# Side-chain choices for a nanobody against Haloferax ThiS

How do you grip a surface that mixes small nonpolar groups with exposed charges? This site on the sulfur carrier protein ThiS from Haloferax has a helical stretch bearing alanine, valine and proline among acidic side chains and an arginine, flanked by polar, glycine-containing loops. A binder has to cover the nonpolar parts while compensating any charge it takes out of water.

All structures and binding outcomes here are computational predictions, not measurements.

Target sequence: MQVTVYGPLRSAAGGKTVDVAPSGATVRDLLDAFVARHPSAETHLYDESGGVRPSVRVMVGARKAALDDAIPDGEPVKLFPAMRGG

Starting nanobody: QVQLQESGGGLVQPGGSLRLSCAASGSDSEMRIAGWYRQVPGKERELVATIDRSGGTDFADSARGRFTISRGNAKNTVYLQMNNLKPEDTAVYYCWSMWEEHPHLSTWGQGTQVTVSS

Numbering is sequential along each chain, without an antibody scheme. ThiS residues are labelled "target", and all others belong to the nanobody. Each mutant is made from the running best and compared with it, beginning with the starting design.

## CDR3 and CDR2 along the target's helical face

The first mutant has threonine in place of Ser106, a CDR3 residue that hydrogen-bonds to target Glu42 through both backbone and side chain. It ranks about the same, so the serine stays. Threonine keeps the side-chain bond and rests against the glutamate, but loses the backbone bond. Elsewhere, Met98 meets target Val35 and His104 bonds to target Asp32. The retained hydroxyl probably makes the swap tolerable.

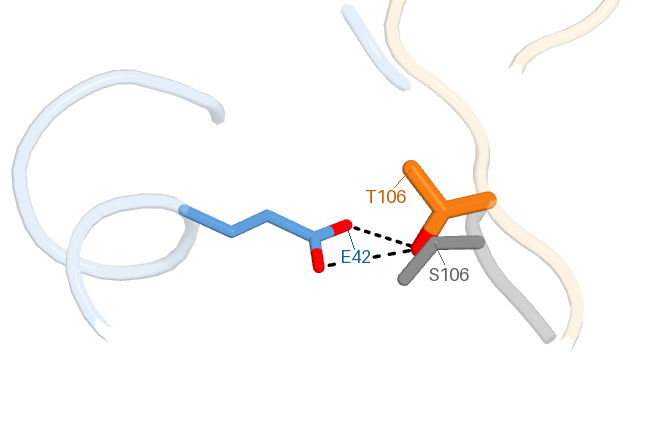
Threonine in place of Ser106 beside target Glu42, with the old side chain gray, the new one orange and target residues blue, as in all the close-ups. Throughout, dashed lines are the polar contacts of just the one model drawn; the text follows the consensus of the predictions, so the two can differ.

Next comes glutamine in place of Thr50, which sits in CDR2 against target Ala36. This ranks far worse and is dropped. The complex cannot be placed reliably, so there are no new contacts to read. A long polar side chain may not fit so close to the alanine's methyl group.

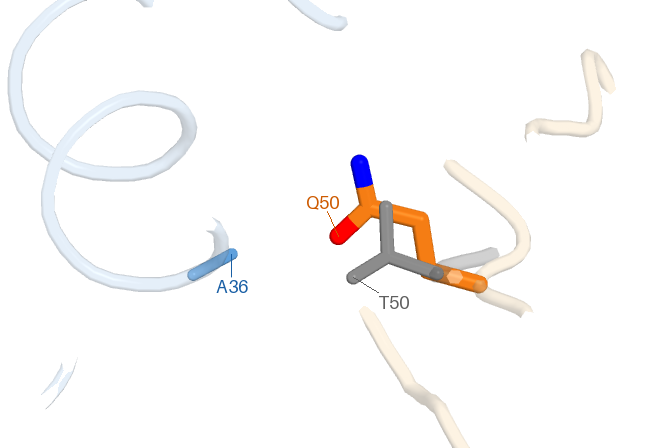
Glutamine in place of Thr50, with target Ala36.

Asparagine in place of Asp58 removes the charge from a CDR2 residue that forms a salt bridge with target Arg37. The ranking holds level, and Asp58 remains. Asparagine only grazes the arginine, while Arg32 in CDR1 settles against target Asp32. The bridge may be worth little because water competes for both charges.

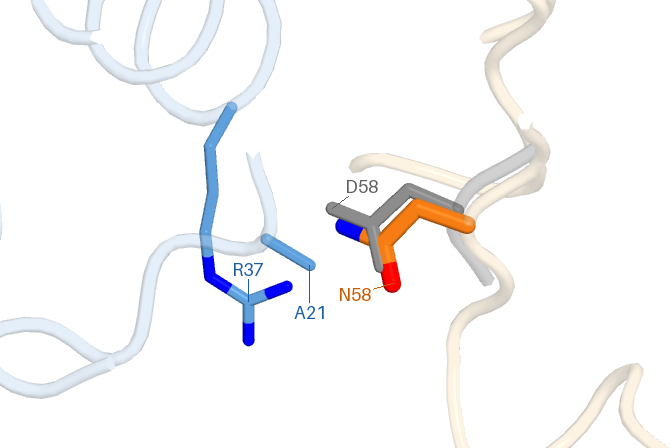
Asparagine in place of Asp58, with target Ala21 and Arg37.

Asp52, also in CDR2, hydrogen-bonds to target Ser23. With tyrosine in place of Asp52, the design ranks about the same and is not kept. The ring lies against target Ser23, Ala33 and Ala36. Arg32 gains a bond to the backbone of target Gly50 and Leu105 meets target Glu42, but Ile33 leaves target Ala36 and His104 leaves target Gly50. This looks like an even trade of polar bonding for packing.

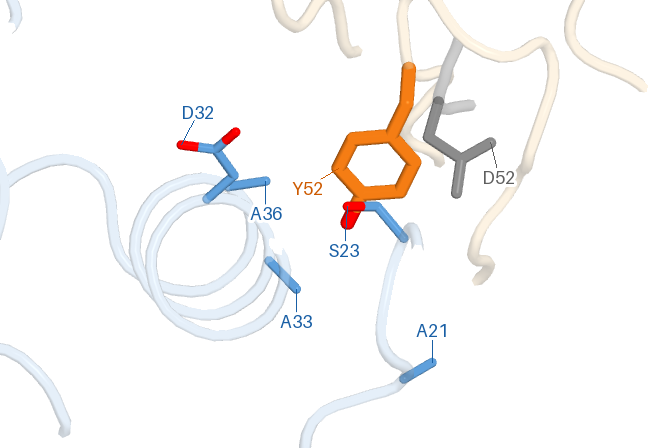
Tyrosine in place of Asp52, with target Ala21, Ser23, Asp32, Ala33 and Ala36.

## CDR3 from its base to its loop

Tyrosine in place of Ser106 puts a ring where the serine bonds to target Glu42. The mutant ranks far worse and is discarded. No dependable binding arrangement emerges. Tyrosine has a hydroxyl too, but carries it much farther from the backbone, and its bulk probably crowds the spot.

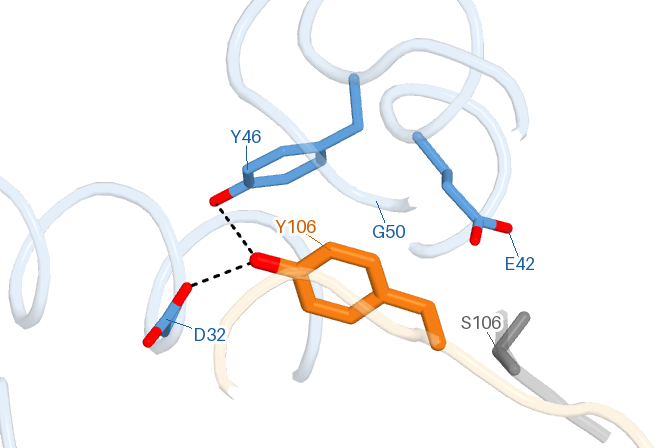
Tyrosine in place of Ser106, with target Asp32, Glu42, Tyr46 and Gly50.

At the base of CDR3, Trp96 covers target Val35 and Ala36. Isoleucine in place of Trp96 ranks far worse, leaving the running best unchanged. The docking is again too uncertain to interpret. Isoleucine is nonpolar, but this short, branched side chain may be unable to reach a useful partner.

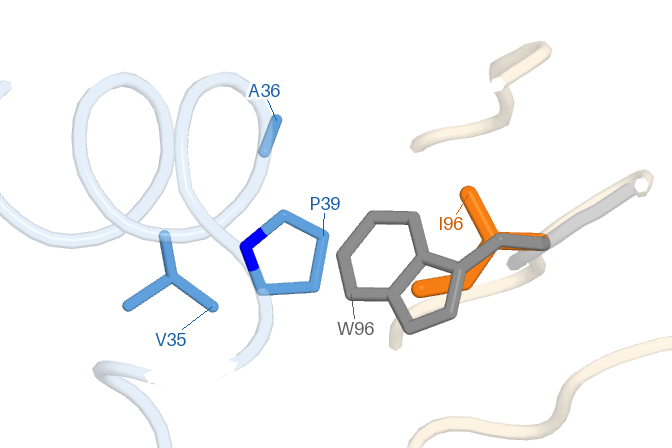
Isoleucine in place of Trp96, overlaid on the earlier design's pose, with target Val35, Ala36 and Pro39.

Leu105 in CDR3 only brushes target Glu42 and Glu48. Phenylalanine in place of Leu105 makes no real difference to the ranking and is set aside. The ring makes equally faint contact with target Glu48 and Gly50. More nonpolar surface presumably offers little to these acidic neighbors.

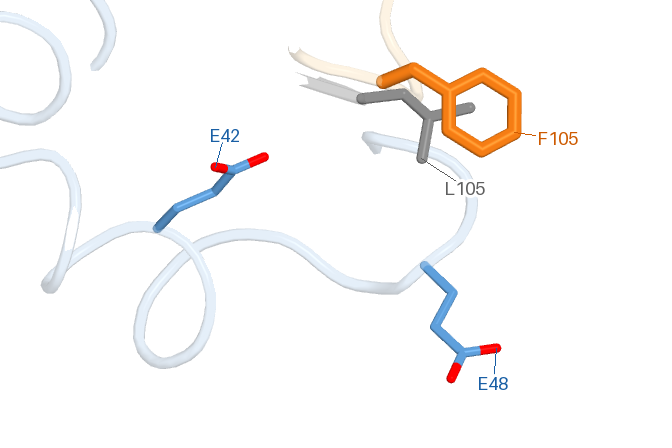
Phenylalanine in place of Leu105, with target Glu42 and Glu48.

Phenylalanine in place of Trp99 shrinks a CDR3 residue that has no consistent contact with ThiS. It ranks about the same, and the tryptophan stays. The new ring also stays clear of the target, while His104 loses its contact with target Gly50. In this design, the loop seems to tolerate either ring.

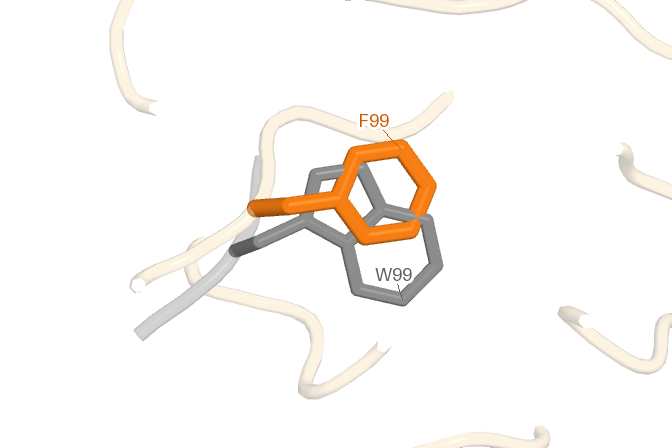
Phenylalanine in place of Trp99, with no target residue near enough to draw.

Lysine in place of Leu105 changes the residue that skims target Glu42 and Glu48. This mutant ranks better and becomes the running best. The lysine itself still only skims both glutamates, while Arg32 gains packing with target Asp32 and Met98 with target Val35. Charge is a plausible reason, since opposite charges attract without close contact.

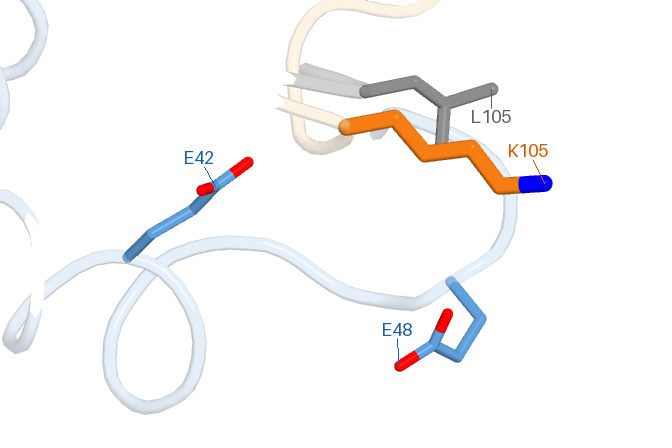
Lysine in place of Leu105, with target Glu42 and Glu48.

On the Lys105 design, glycine in place of Ser106 removes the hydroxyl from the residue bonded to target Glu42. The result ranks worse, so serine is retained. Only the backbone bond survives. The missing side-chain bond probably matters, and glycine may also loosen the chain.

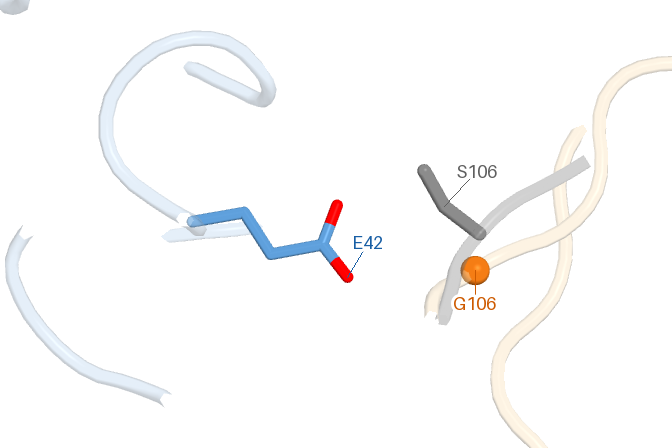
Glycine in place of Ser106, with target Glu42.

## The CDR2 tip and the base of CDR3

Ser54, at the tip of CDR2, makes only glancing contact with target Ser23 and Gly24. Tyrosine in place of Ser54 ranks better and is carried forward alongside Lys105. The ring lies against target Ser23, Gly24 and Asp29, and the tyrosine hydrogen-bonds to that aspartate. Glycine leaves its backbone exposed, so a flat ring can likely cover surface that serine cannot reach.

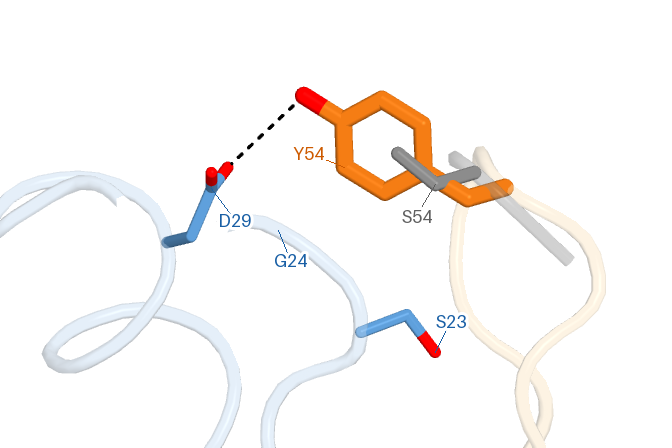
Tyrosine in place of Ser54, with target Ser23, Gly24 and Asp29.

In the running best, Trp96 rests against target Val35, Ala36 and Pro39. Lysine in place of Trp96 ranks better, joining Tyr54 and Lys105. It gives up that packing and forms a salt bridge with target Glu42, while Ser106 loses its backbone bond to the same glutamate. Lysine apparently has the reach and charge to replace the ring's contribution, which isoleucine lacks. A residue seen covering nonpolar groups need not be nonpolar itself.

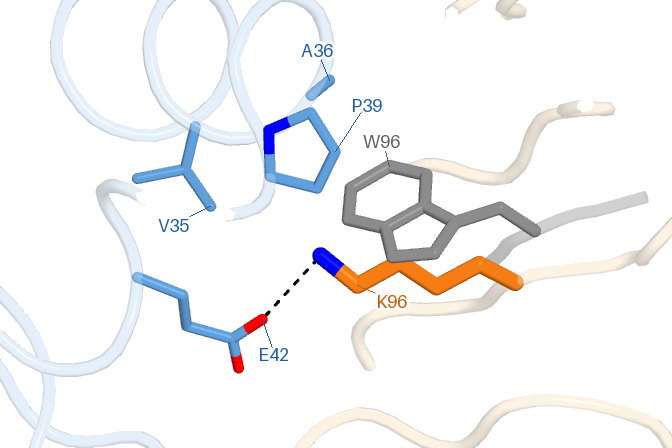
Lysine in place of Trp96, with target Val35, Ala36, Pro39 and Glu42.

## Polar contacts and their neighbors in CDR2 and CDR3

Asp52 now hydrogen-bonds to both the backbone and side chain of target Ser23. Threonine in place of Asp52 ranks far worse and is dropped. It merely rests against the serine. Although Tyr37 gains packing with target Ala36, Thr50 loses it, Tyr54 leaves target Ser23, and Arg53 loses its salt bridge to target Asp29. Threonine seems to offer neither aspartate's anchoring bonds nor the broad packing that tyrosine supplies in the earlier design.

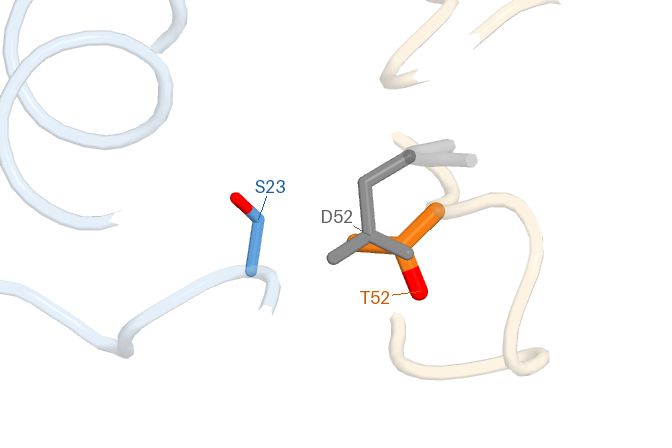
Threonine in place of Asp52, with target Ser23.

Phenylalanine in place of Trp99 is tried again, with the tryptophan still making no regular target contact. This time it ranks far worse, and Trp99 is kept. Phenylalanine does not engage ThiS either, and Met98 loses contact with target Asp32. The contacts do not explain so large a drop. Perhaps Trp99 supports the loop's shape in a way that matters more after the intervening changes.

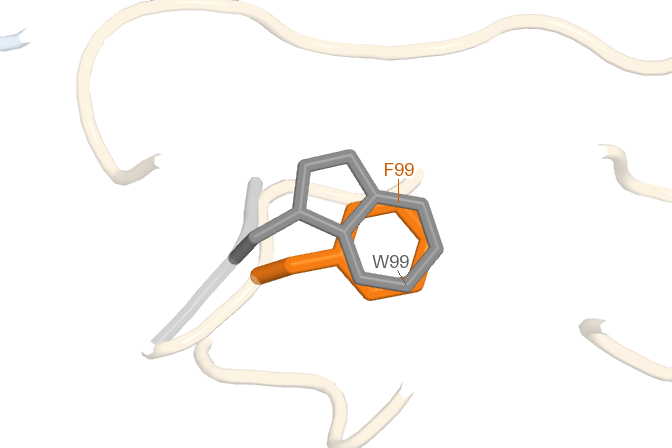
Phenylalanine in place of Trp99, with no target residue within drawing range.

Glycine in place of Ser106 also returns, now that the serine holds target Glu42 by its side chain alone. It ranks far worse and is left behind. Glycine bonds to the glutamate through its backbone, Gly56 bonds to target Ser23, and His104 meets target Tyr46 and Gly50. However, Arg32 loses packing with target Asp32, and Arg53 loses its bridge to target Asp29. Both glycine mutants suggest that a backbone bond cannot stand in for the hydroxyl.

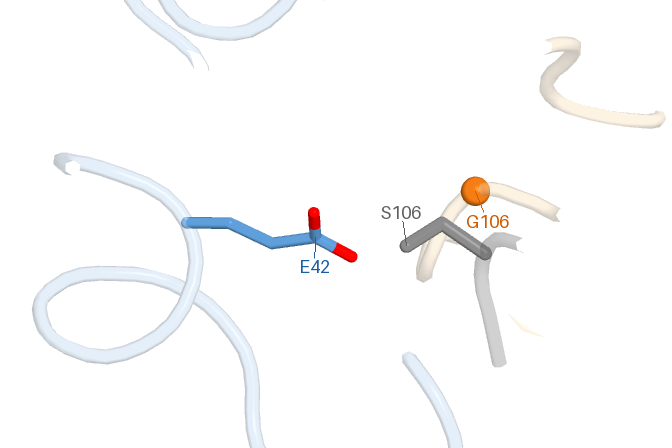
Glycine in place of Ser106 in the Lys96 design, with target Glu42.

Serine in place of Thr50 trims a methyl group from the residue touching target Ala36. The two designs rank about alike, so threonine stays. Serine hardly reaches the alanine, but Tyr37 picks up packing there, and Met98 loses contact with target Asp32. Taken with the glutamine mutant, this suggests that staying small matters more here than the methyl contact.

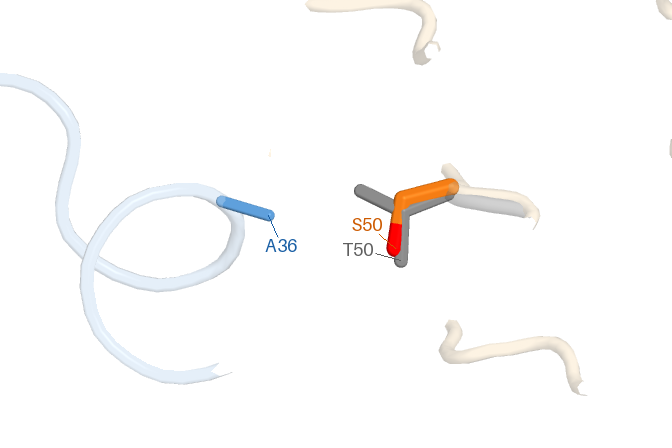
Serine in place of Thr50, with target Ala36.

Arg53 in CDR2 forms a salt bridge with target Asp29. Lysine in place of Arg53 ranks worse and is not adopted. The lysine finds no lasting partner, Asp52 loses its bond to the backbone of target Ser23, and Lys105 loses a salt bridge with target Glu48. Since the charge is unchanged, arginine's longer reach and broad guanidinium group probably make the difference.

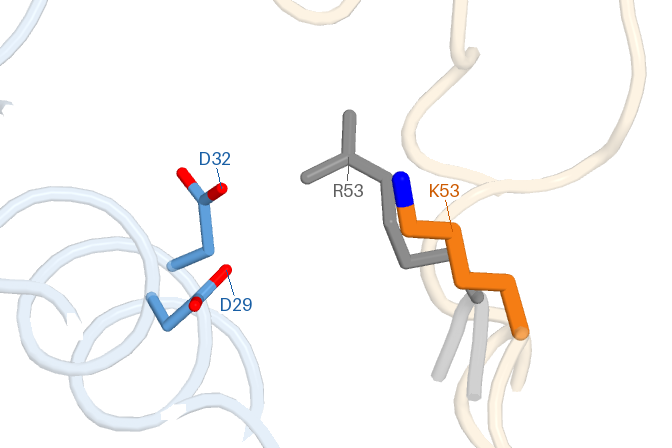
Lysine in place of Arg53, with target Asp29 and Asp32.

In the running best, Lys105 lies along target Glu48 and forms a salt bridge with it. Glutamate in place of Lys105 ranks far worse, so the lysine remains. The side chains still touch, but the bridge is gone and like charges now sit together. The whole series fits an electrostatic explanation, with positive ahead of neutral and negative costly.

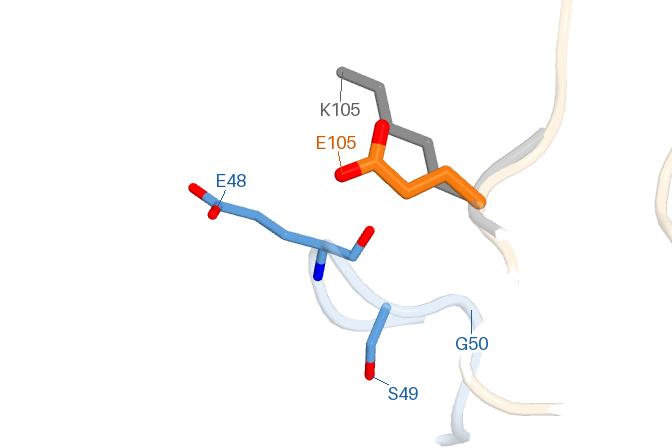
Glutamate in place of Lys105, with target Glu48, Ser49 and Gly50.

Glutamate in place of Tyr54 replaces the ring that now covers target Ser23 and Gly24. This mutant ranks worse, and tyrosine is retained. Glutamate scarcely meets either residue. Tyr37 gains packing with target Ala36, but Arg32 loses packing with target Asp32 and Lys105 loses its bridge to target Glu48. Losing the flat surface probably hurts, as may placing an acid near target Asp29.

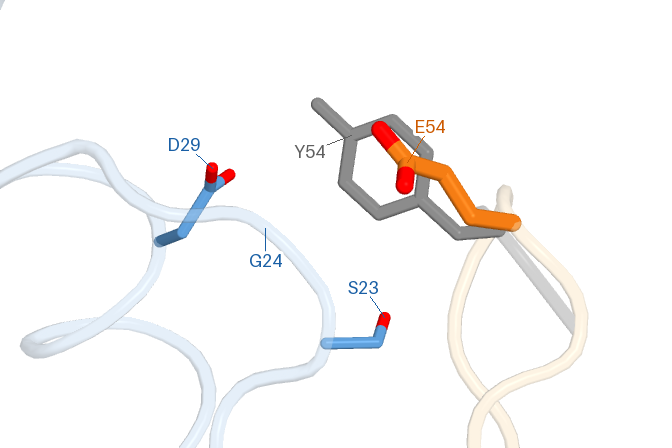
Glutamate in place of Tyr54, with target Ser23, Gly24 and Asp29.

## The interface as a whole

The best design has tyrosine in place of Ser54, lysine in place of Trp96 and lysine in place of Leu105. It ranks far better than the start, and its predicted interface is of moderate confidence.

Final nanobody: QVQLQESGGGLVQPGGSLRLSCAASGSDSEMRIAGWYRQVPGKERELVATIDRYGGTDFADSARGRFTISRGNAKNTVYLQMNNLKPEDTAVYYCKSMWEEHPHKSTWGQGTQVTVSS

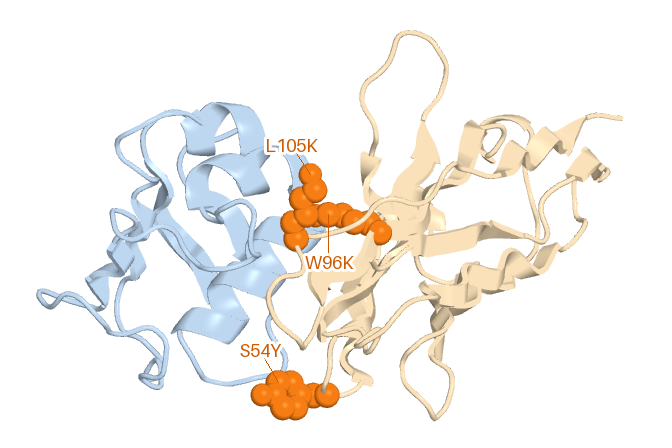
The final complex, with the target pale blue, the nanobody pale orange and the side chains that differ from the start as orange spheres.

The predictions favor positive side chains that can reach the target's acids: Lys96 for target Glu42, Lys105 for target Glu48, and arginine rather than lysine at 53 for target Asp29. Arg32 also pairs with target Asp32, while Ile33, Tyr37, Met98 and Trp108 cover the patch of target Val35, Ala36 and Pro39, though none of these five is varied. The bridge from Asp58 to target Arg37 appears dispensable in the starting design.

At the target's Ser23 and Gly24 loop, the predictions favor tyrosine at 54, supported by a hydrogen-bonding aspartate at 52. Positions 50 and 106 do best with small hydroxyl side chains, and Trp99 is worth keeping even without direct contact.

They argue against acids at 54 or 105, glutamine at 50, threonine at 52, isoleucine at 96, and either glycine or a bulky ring at 106. A change that looks neutral in one design should be checked again once other positions have changed.